The target is an HPF/RaiA family ribosome-associated protein from an unclassified Acidovorax, or possibly one domain of it: MQILFKSRHPEAAVMREVVERRVRFVLRRLSALVPRVDVKLVDVNGPRGGIDKRCQIELRTDGAGPVVVSSVAKDWRTALDGALARAVRLVLRVWRRATVARRPRQHGFELES

The starting binder is a nanobody, numbered sequentially along its chain: EVKLVESGGGLVQPGGSLRLSCAASGSTSSISNMGWYRQTPGKQRDLVADITRGGSTIYGDSVKGRFTISRDNTKNTVYLQMNSLKPEDTAVYYCYGFTYDFKFYWGQGTQVTVSS

In silico complex, binder last:
């Protein structure tokens, strides 16, 4: 799983290691389905701002177009975790749909195997 | 529950040097990154320097080669050595700590003025 941090805000750059650690942990069981994750953080003001934090996540899967989700919250962790939760639900929905369409039981393939 | 106390700063002539310090107290084991931003009136704030617990550093383009950030993890203190200071380095310098729980903690700010 490749994680790309695409935020241009200086404050976001300092969060890179902590964000990548959290993304890799949350998505650990989906790594075979999601070879690439792009994370973008938006912060509109400096150290004293009380502004909404937005996290956008773009997932690339081998069998579908990119999945893009976002979440807004008062703090970075909530925004990130909200976006990650939405990303997990969408990846599983897309994977389930593709698996049914290909009739996977003829080959005995399962996601967790 | 992290407190940051800044020291250093002041008035210097162009070409001069200053050393800033920032000491963290409280739940210091939660801190991943420490560093400085600076704020000039009427401009967006700039990242000056950042250092991780492991010693990896990031510098703003305008200060690279002139400023050096260092960190003493046993004292939970970060230092900024500012050399070859220019009038455009004049700003309020804010120390920060960033935690594994995604929280920023900020110091009170220290004025640095570079003027002949």
């Amino acid at each position: 799983m490749q994680i790309l941090f695409k935020s241009r805000h200086p404050e976001a750059a300092v969060m890179r290691e902590v964000v990548e650690r959290r993304v890799r942990f949350v998505l650990r069981r989906l790594s075979a389905l999601v070879p690439r994750v792009d994370v973008k953080l938006v912060d509109v003001n400096g150290p004293r701002g009380g502004i909404d934090k937005r996290c956008q996540i773009e997932l690339r899967t081998d069998g579908a177009g990119p999945v893009v989700v976002s979440s807004v919250a008062k703090d970075w962790r909530t925004a990130l975790d909200g976006a990650l939760a939405r990303a997990v639900r969408l990846v599983l929905r897309v994977w389930r749909r593709a698996t049914v369409a290909r009739r996977p039981r003829q080959h005995g393939f399962e996601l967790e195997s | 529950e992290v407190k940051l106390v800044e020291s250093g700063g002041g008035l210097v002539q162009p070409g001069g040097s200053l050393r800033l310090s920032c000491a963290a107290s409280g739940s210091t084991s939660s801190i991943s990154n420490m560093g400085w931003y600076r704020q000039t009136p009427g401009k967006q704030r700039d990242l000056v320097a950042d250092i991780t617990r492991g010693g990896s550093t990031i510098y703003g383009d305008s200060v690279k080669g002139r400023f050096t950030i260092s960190r003493d993890n046993t004292k939970n203190t970060v230092y900024l050595q500012m050399n070859s200071l220019k009038p455009e380095d004049t700003a309020v310098y804010y120390c920060y700590g960033f935690t594994y729980d995604f929280k920023f903690y900020w110091g009170q700010g220290t004025q640095v003025t570079v003027s002949s």

The site is mostly helical. It includes the target's Pro10, Glu11, Ala13, Val14 (in a loop), Met15, Glu17, Val18, Val19, Arg21 and Arg22, along with Trp76, Arg77 and Leu80, so hydrophobic side chains mix with charged ones. The nanobody meets it with its CDR loops and part of its framework. All structures and outcomes here are computer predictions, untested in the laboratory. Each trial makes one or more swaps in the working design, the best so far, and is compared with it.

What does D101E/F102D do in CDR3?

It ranks far lower than the starting design. Binder Asp101 forms a salt bridge with target Arg77, while Phe102 nestles among the target's Val18, Val19, Arg22, Trp76, Arg77 and Leu80. The variant cannot be placed reliably. A carboxylate at 102 probably suits this largely hydrophobic patch poorly, despite the arginines, although the longer acid at 101 may contribute.

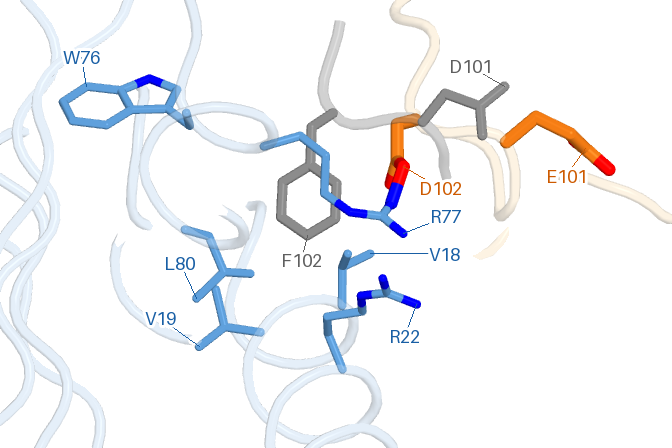
D101E/F102D with target Val18, Val19, Arg22, Trp76, Arg77 and Leu80, showing old side chains in gray, new ones in orange and target residues in blue. The close-ups each come from a single predicted structure, whose polar contacts are dashed; the discussion ignores those that don't recur across predictions.

How does D50S/Y100W fare?

It outperforms the start in silico and becomes the working design. In CDR3, Tyr100 only grazes target Val18 and Arg21, whereas the broader Trp100 lies against both and reaches Glu17. In CDR2, Ser50 is further from target Val14 than Asp50 was, and framework Tyr37 gains contact with that valine. Better coverage of the helix and removal of a charge beside a hydrophobic residue could both help.

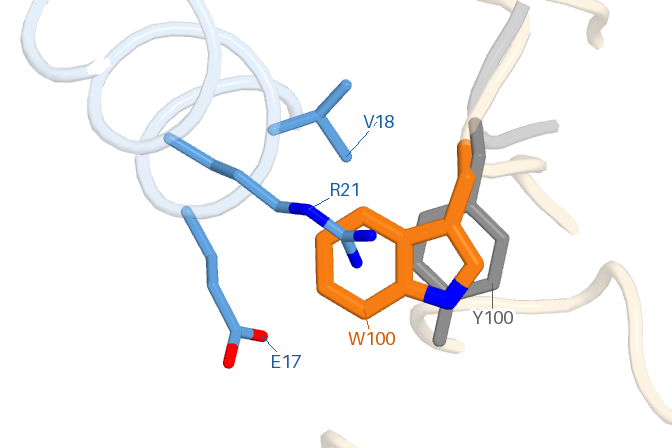
Y100W beside target Glu17, Val18 and Arg21.

What comes of F98I/W100Q?

Predicted affinity is much lower. Binder Phe98 covers target Met15 and Val18, and Trp100 spans Glu17, Val18 and Arg21. With a branched isoleucine and a polar glutamine in their places, no dependable binding position emerges. Losing both rings plausibly strips too much cover from Val18.

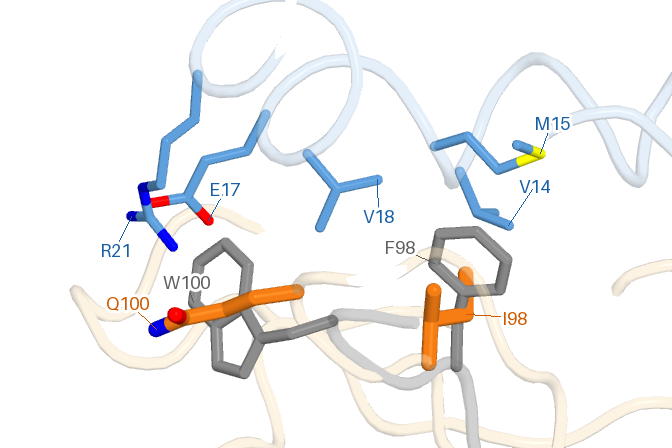
F98I/W100Q with target Val14, Met15, Glu17, Val18 and Arg21.

What is the effect of Y96L/F104Y in CDR3?

The pair underperforms in silico. Leu96 keeps the contact Tyr96 has with target Val14. Tyr104 adds a hydrogen bond to the backbone of target Glu11 and still meets Met15, but gives up the hold Phe104 has on Val14. Binder Tyr37 and Leu47 also lose that valine, though Phe98 gains it. The new bond may not repay the looser fit around Val14.

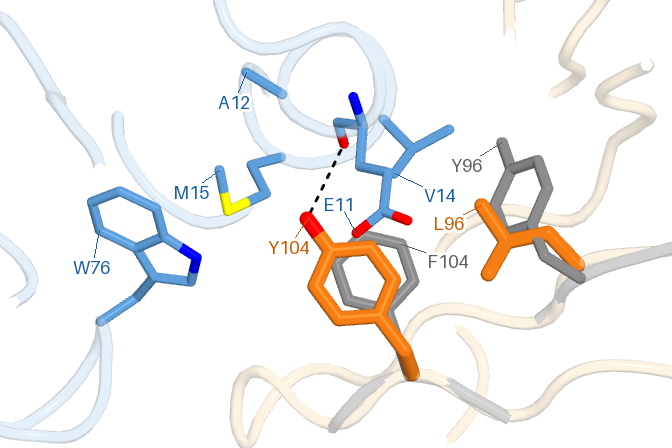
Y96L/F104Y near target Glu11, Ala12, Val14, Met15 and Trp76.

How does F98N/F102Y compare?

It is predicted to diminish binding sharply, and the complex has no trustworthy arrangement. Both binder phenylalanines touch target Val18, with Phe98 also reaching Met15 and Phe102 reaching Val19 and Leu80. Asparagine and tyrosine bring polar groups to these greasy surfaces, where burial without a hydrogen-bond partner would be costly. Either swap could be responsible.

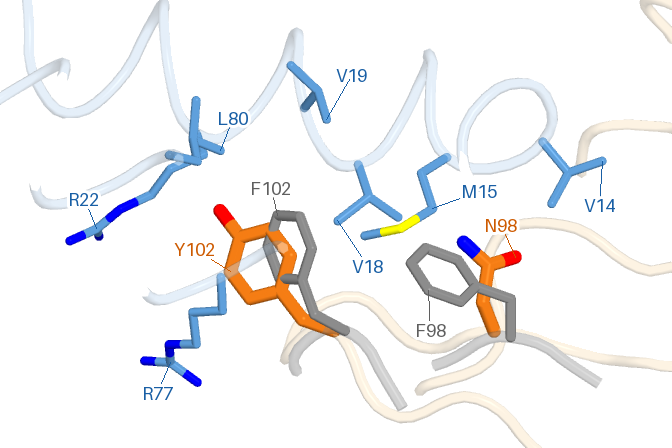
F98N/F102Y among target Val14, Met15, Val18, Val19, Arg22, Arg77 and Leu80.

What happens with F98L?

The variant ranks higher, and Leu98 joins Ser50 and Trp100 in the working design. Leucine keeps the phenylalanine's contacts with target Met15 and Val18 and adds Val14. Elsewhere, binder Thr52 comes against target Glu17, while Tyr37 leaves Val14. A compact, flexible hydrophobe seems to fit between these side chains better than a flat ring.

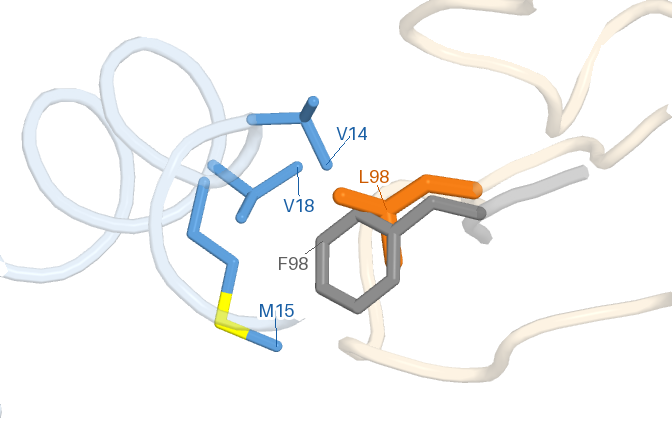
F98L with target Val14, Met15 and Val18.

What does W100Y, a return to the starting residue, do?

Predicted affinity is lower. Where Trp100 covers target Glu17, Val18 and Arg21, tyrosine keeps only Arg21. Binder Tyr37 also fits less closely against target Pro10, while Phe102 picks up Met15. This lone swap supports a role for tryptophan in the earlier D50S/Y100W gain, probably because its larger ring spans more of the helix.

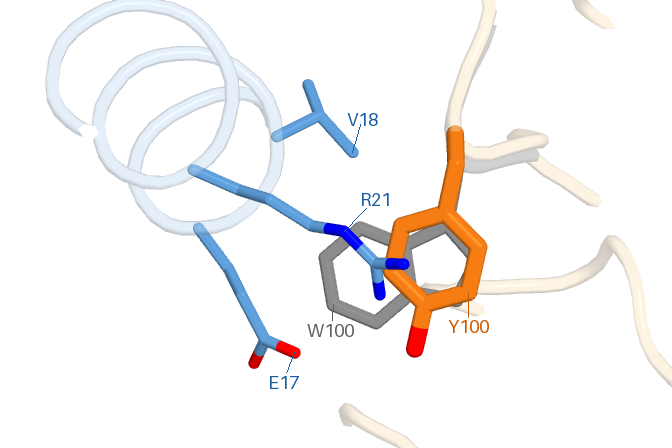
W100Y next to target Glu17, Val18 and Arg21.

How does S32Y in CDR1 turn out?

It underperforms heavily in silico. Ser32 only brushes target Glu17 and Val18, while Tyr32 presses against both and hydrogen-bonds to Glu17. However, binder Thr52 and Trp100 lose their contacts with that glutamate, and Phe102 gains Met15. The bulky ring may crowd its neighbours, so that its own contacts come at their expense.

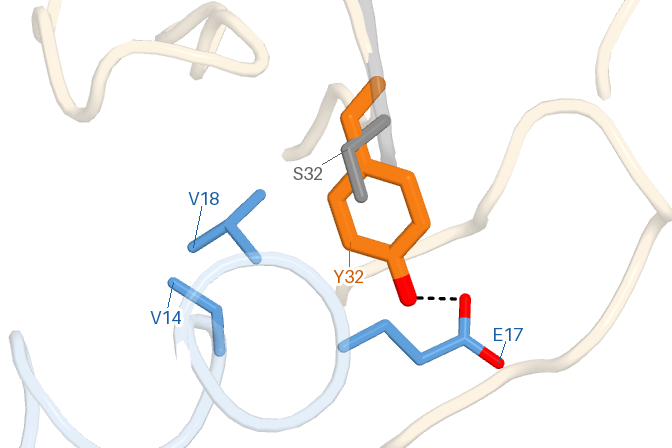
S32Y with target Val14, Glu17 and Val18.

What follows from F102L/F104Y?

The design ranks much lower. Leu102 stays in the phenylalanine's patch, losing target Arg22 but adding Met15 and Trp76. Tyr104 only skims target Glu11, Val14 and Met15, which Phe104 meets closely. Binder Tyr37 loses its contact and backbone hydrogen bond with target Pro10, while Ile58 gains Ala13. The binder appears to shift on the site, and neither swap can be singled out.

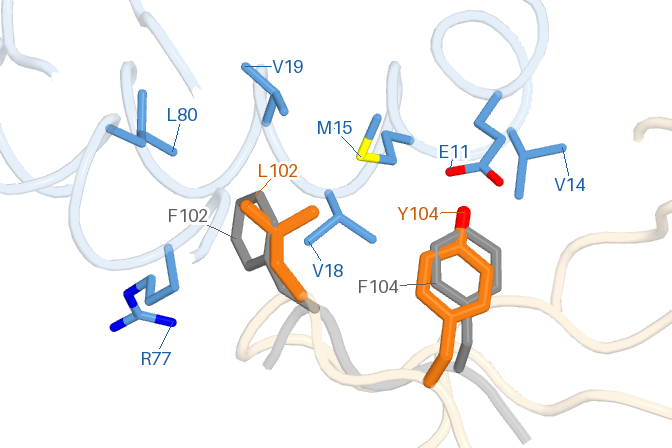
F102L/F104Y with target Glu11, Val14, Met15, Val18, Val19, Arg77 and Leu80.

Where does S50R/L98I leave the design?

It is predicted to diminish binding. Arg50 leans on target Val14, which Ser50 hardly reaches, and forms a salt bridge with Glu17. Ile98 keeps target Met15 and Val18 but loses Val14, and binder Phe102 gains Met15. Isoleucine branches closer to the backbone than leucine and may fit less well, or the large charged residue at 50 may be the cost.

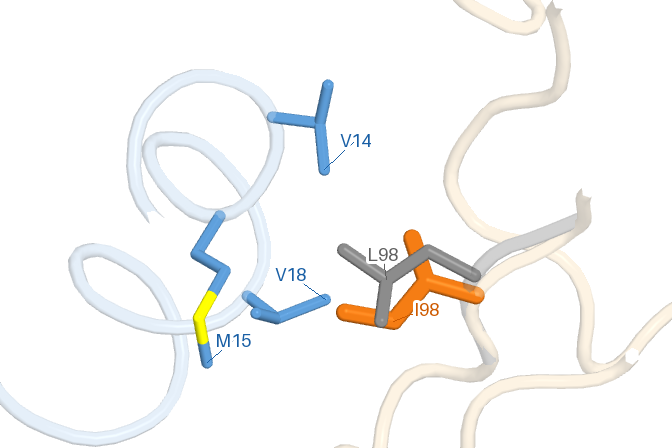
L98I beside target Val14, Met15 and Val18.

What is the result of N33V/W100R?

Predicted affinity falls steeply, and no convincing complex forms in the prediction. Asn33 in CDR1 hydrogen-bonds to the backbone of target Val14, which a valine side chain cannot do. Arginine at 100 replaces the broad ring over target Glu17, Val18 and Arg21, and may be repelled by Arg21. Both are plausible causes.

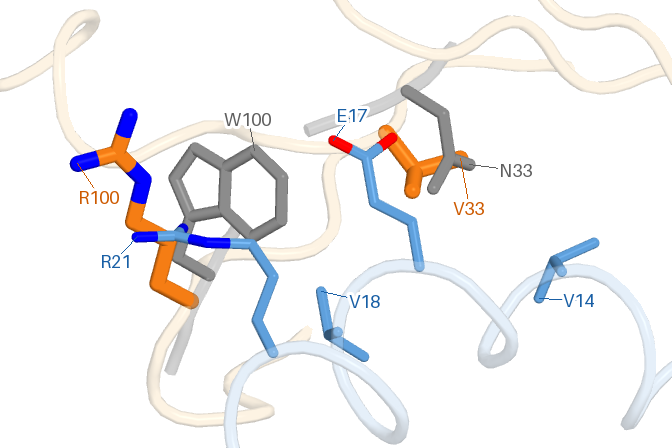
N33V/W100R with target Val14, Glu17, Val18 and Arg21.

What does F104P do?

It ranks far below the working design. Phe104 rests against target Glu11, Val14 and Met15, whereas proline makes no lasting contact. Binder Tyr37 loses its hold on target Pro10, hydrogen bond included, and Leu98 loses Val14, though Phe102 gains Met15. The phenyl ring probably helps seat this whole side of the interface, and proline may also distort the CDR3 backbone.

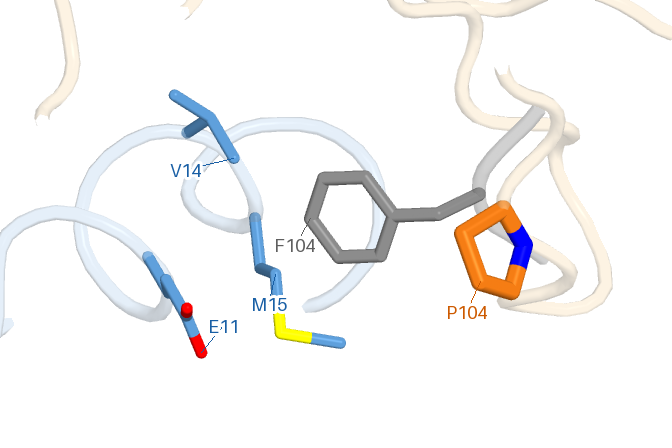
F104P near target Glu11, Val14 and Met15.

How does S50T/F104W perform?

The pair underperforms in silico. Thr50 meets target Val14 more fully than serine does. Trp104 keeps target Val14 and Met15 but loses Glu11, and binder Phe102 gains Met15. Once again binder Tyr37 loses its contact and hydrogen bond with target Pro10. The larger ring may nudge the framework away, though the effect of threonine is not separated from it.

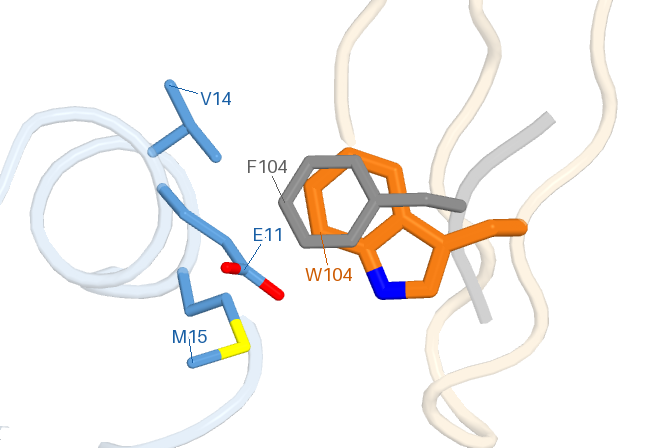
F104W with target Glu11, Val14 and Met15.

What comes of N33G/D101S?

It is predicted to diminish binding greatly. Gly33 has no stable contact with the target, so the hydrogen bond from Asn33 to the Val14 backbone disappears, although binder Thr52 gains one to target Glu17. Asp101 by now only grazes target Arg77, and Ser101 does the same. The contacts point to position 33 as the likelier cause, without proving it.

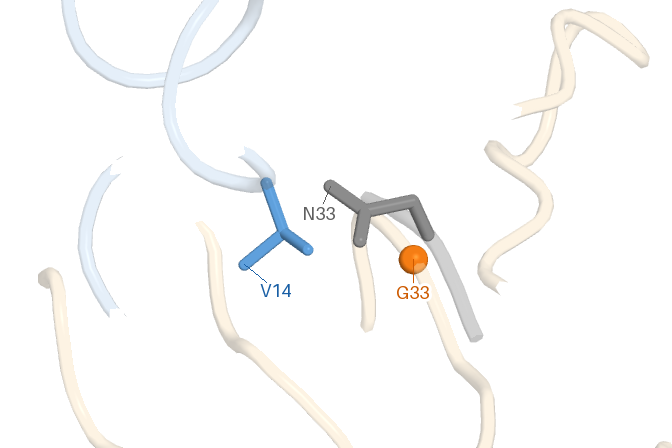
N33G beside target Val14.

And N33I on its own?

Predicted affinity is far lower, with no reliable placement of the binder. Isoleucine offers hydrophobic bulk, but its side chain cannot replace the hydrogen bond from Asn33 to the backbone of target Val14. This swap isolates position 33 and, together with the valine and glycine variants, suggests that the small polar amide is an anchor.

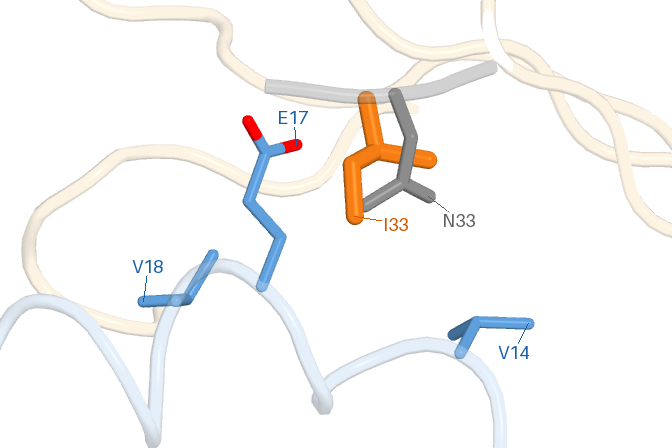
N33I with target Val14, Glu17 and Val18.

What happens with L98G/F102L?

The variant underperforms by a wide margin in silico and yields no credible binding arrangement. Glycine removes the side chain covering target Val14, Met15 and Val18, while leucine shrinks the one lodged near target Val19 and Leu80. Leu102 still reaches its patch in F102L/F104Y, so a cavity and a floppier backbone at 98 may be the added burden here.

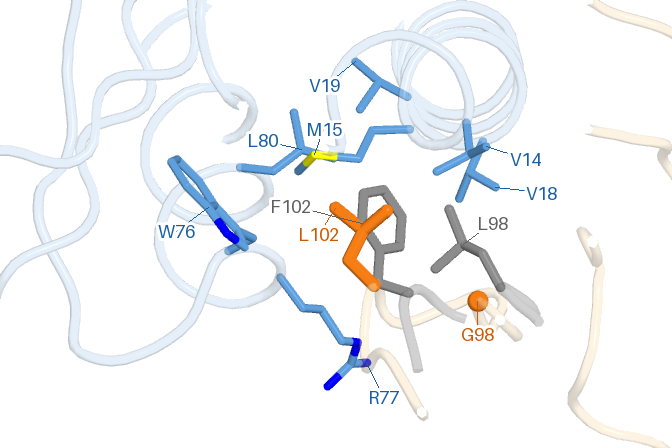
L98G/F102L among target Val14, Met15, Val18, Val19, Trp76, Arg77 and Leu80.

How does T52N/L98K fare?

It ranks much lower, and its position on the target is uncertain. Thr52 in CDR2 lies against target Glu17, and Leu98 sits among target Val14, Met15 and Val18. Lysine would bring a charge into that hydrophobic cluster, which seems the more likely problem, although Asn52 may share the blame.

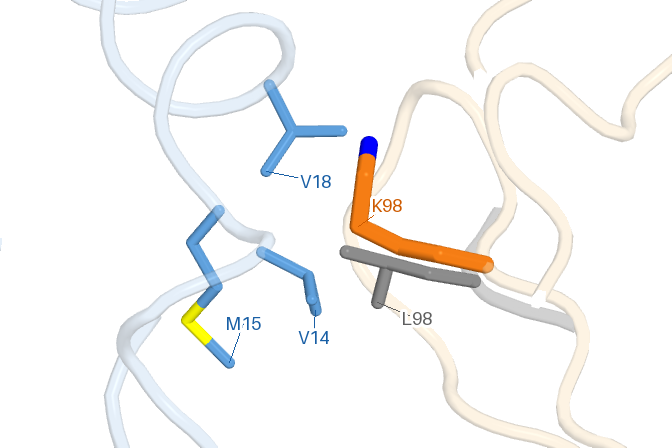
L98K with target Val14, Met15 and Val18, the variant laid onto the earlier design's pose.

What is the effect of G54R in CDR2?

Predicted affinity is essentially unchanged, and the swap is not carried forward. Gly54 has no persistent contact with the target, whereas Arg54 forms a salt bridge with target Glu17. Such a pair may gain little if it stays exposed, since water competes for both charges and the long arginine must give up freedom of movement.

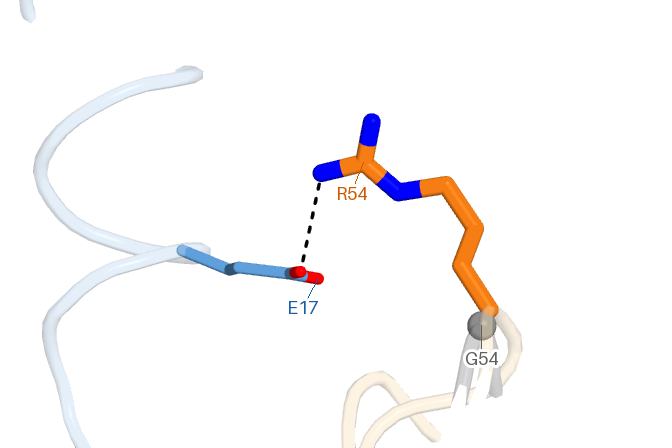
G54R with target Glu17.

What does T52N/W100I do?

It is predicted to diminish binding markedly. Asn52 only brushes target Glu17, which Thr52 meets closely. Ile100 makes just glancing contact with target Val18 and Arg21 and misses Glu17, all of which tryptophan covers. Binder Leu98 also loses Val18, while Phe102 gains Met15. Hydrophobicity alone seems insufficient at 100, though the swap at 52 may add to the loss.

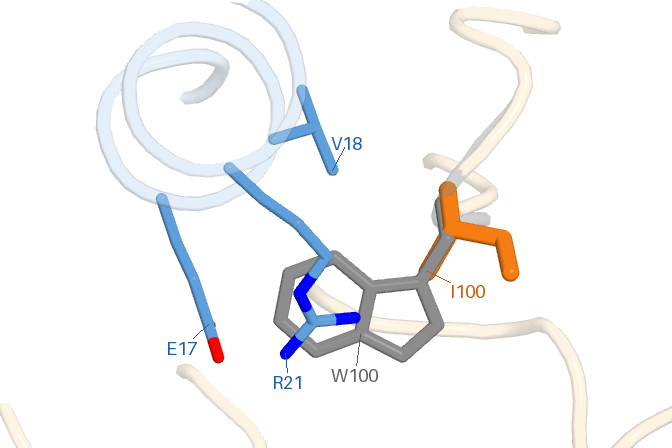
W100I beside target Glu17, Val18 and Arg21.

The best design overall carries D50S/F98L/Y100W and ranks far higher than the start, with an interface predicted at moderate confidence: EVKLVESGGGLVQPGGSLRLSCAASGSTSSISNMGWYRQTPGKQRDLVASITRGGSTIYGDSVKGRFTISRDNTKNTVYLQMNSLKPEDTAVYYCYGLTWDFKFYWGQGTQVTVSS

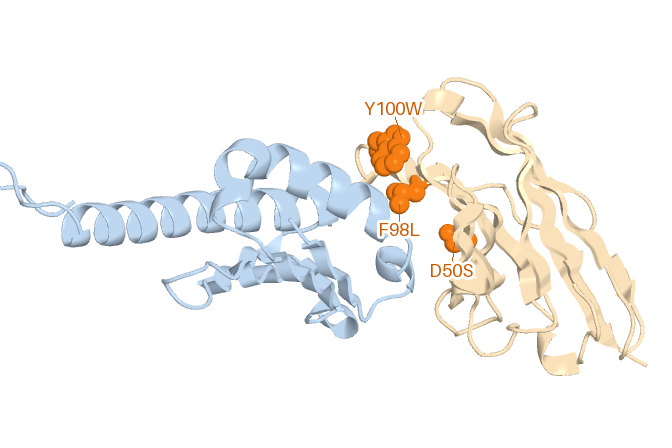
The whole final complex, with the target in pale blue, the binder in pale orange and the side chains that differ from the start as orange spheres.

What does this target want from a binder?

The predictions favor close hydrophobic cover of target Val14, Met15 and Val18. Leucine at binder position 98 reaches across this cluster and does better than phenylalanine, with Leu47 and Tyr96 also meeting Val14. Around it, the predictions favor tryptophan at 100 across target Glu17, Val18 and Arg21, phenylalanine at 102 toward Val19, Arg22, Arg77 and Leu80, and phenylalanine at 104 against Glu11, Val14 and Met15. The case for Phe102 rests on paired swaps only.

They also favor keeping the hydrogen bonds to the target's backbone, from Asn33 to Val14 and from Tyr37 to Pro10. Thr52 rests against target Glu17 in the best design, and a small serine sits at 50, though neither is tested alone.

The predictions weigh against polar, charged or missing side chains at 98, narrower ones at 100, proline at 104, a bulky ring at 32 and loss of the amide at 33. New hydrogen bonds or salt bridges to target Glu11 and Glu17 bring no predicted gain in any variant that makes them, so the modelled fit over the hydrophobic patch is the better guide.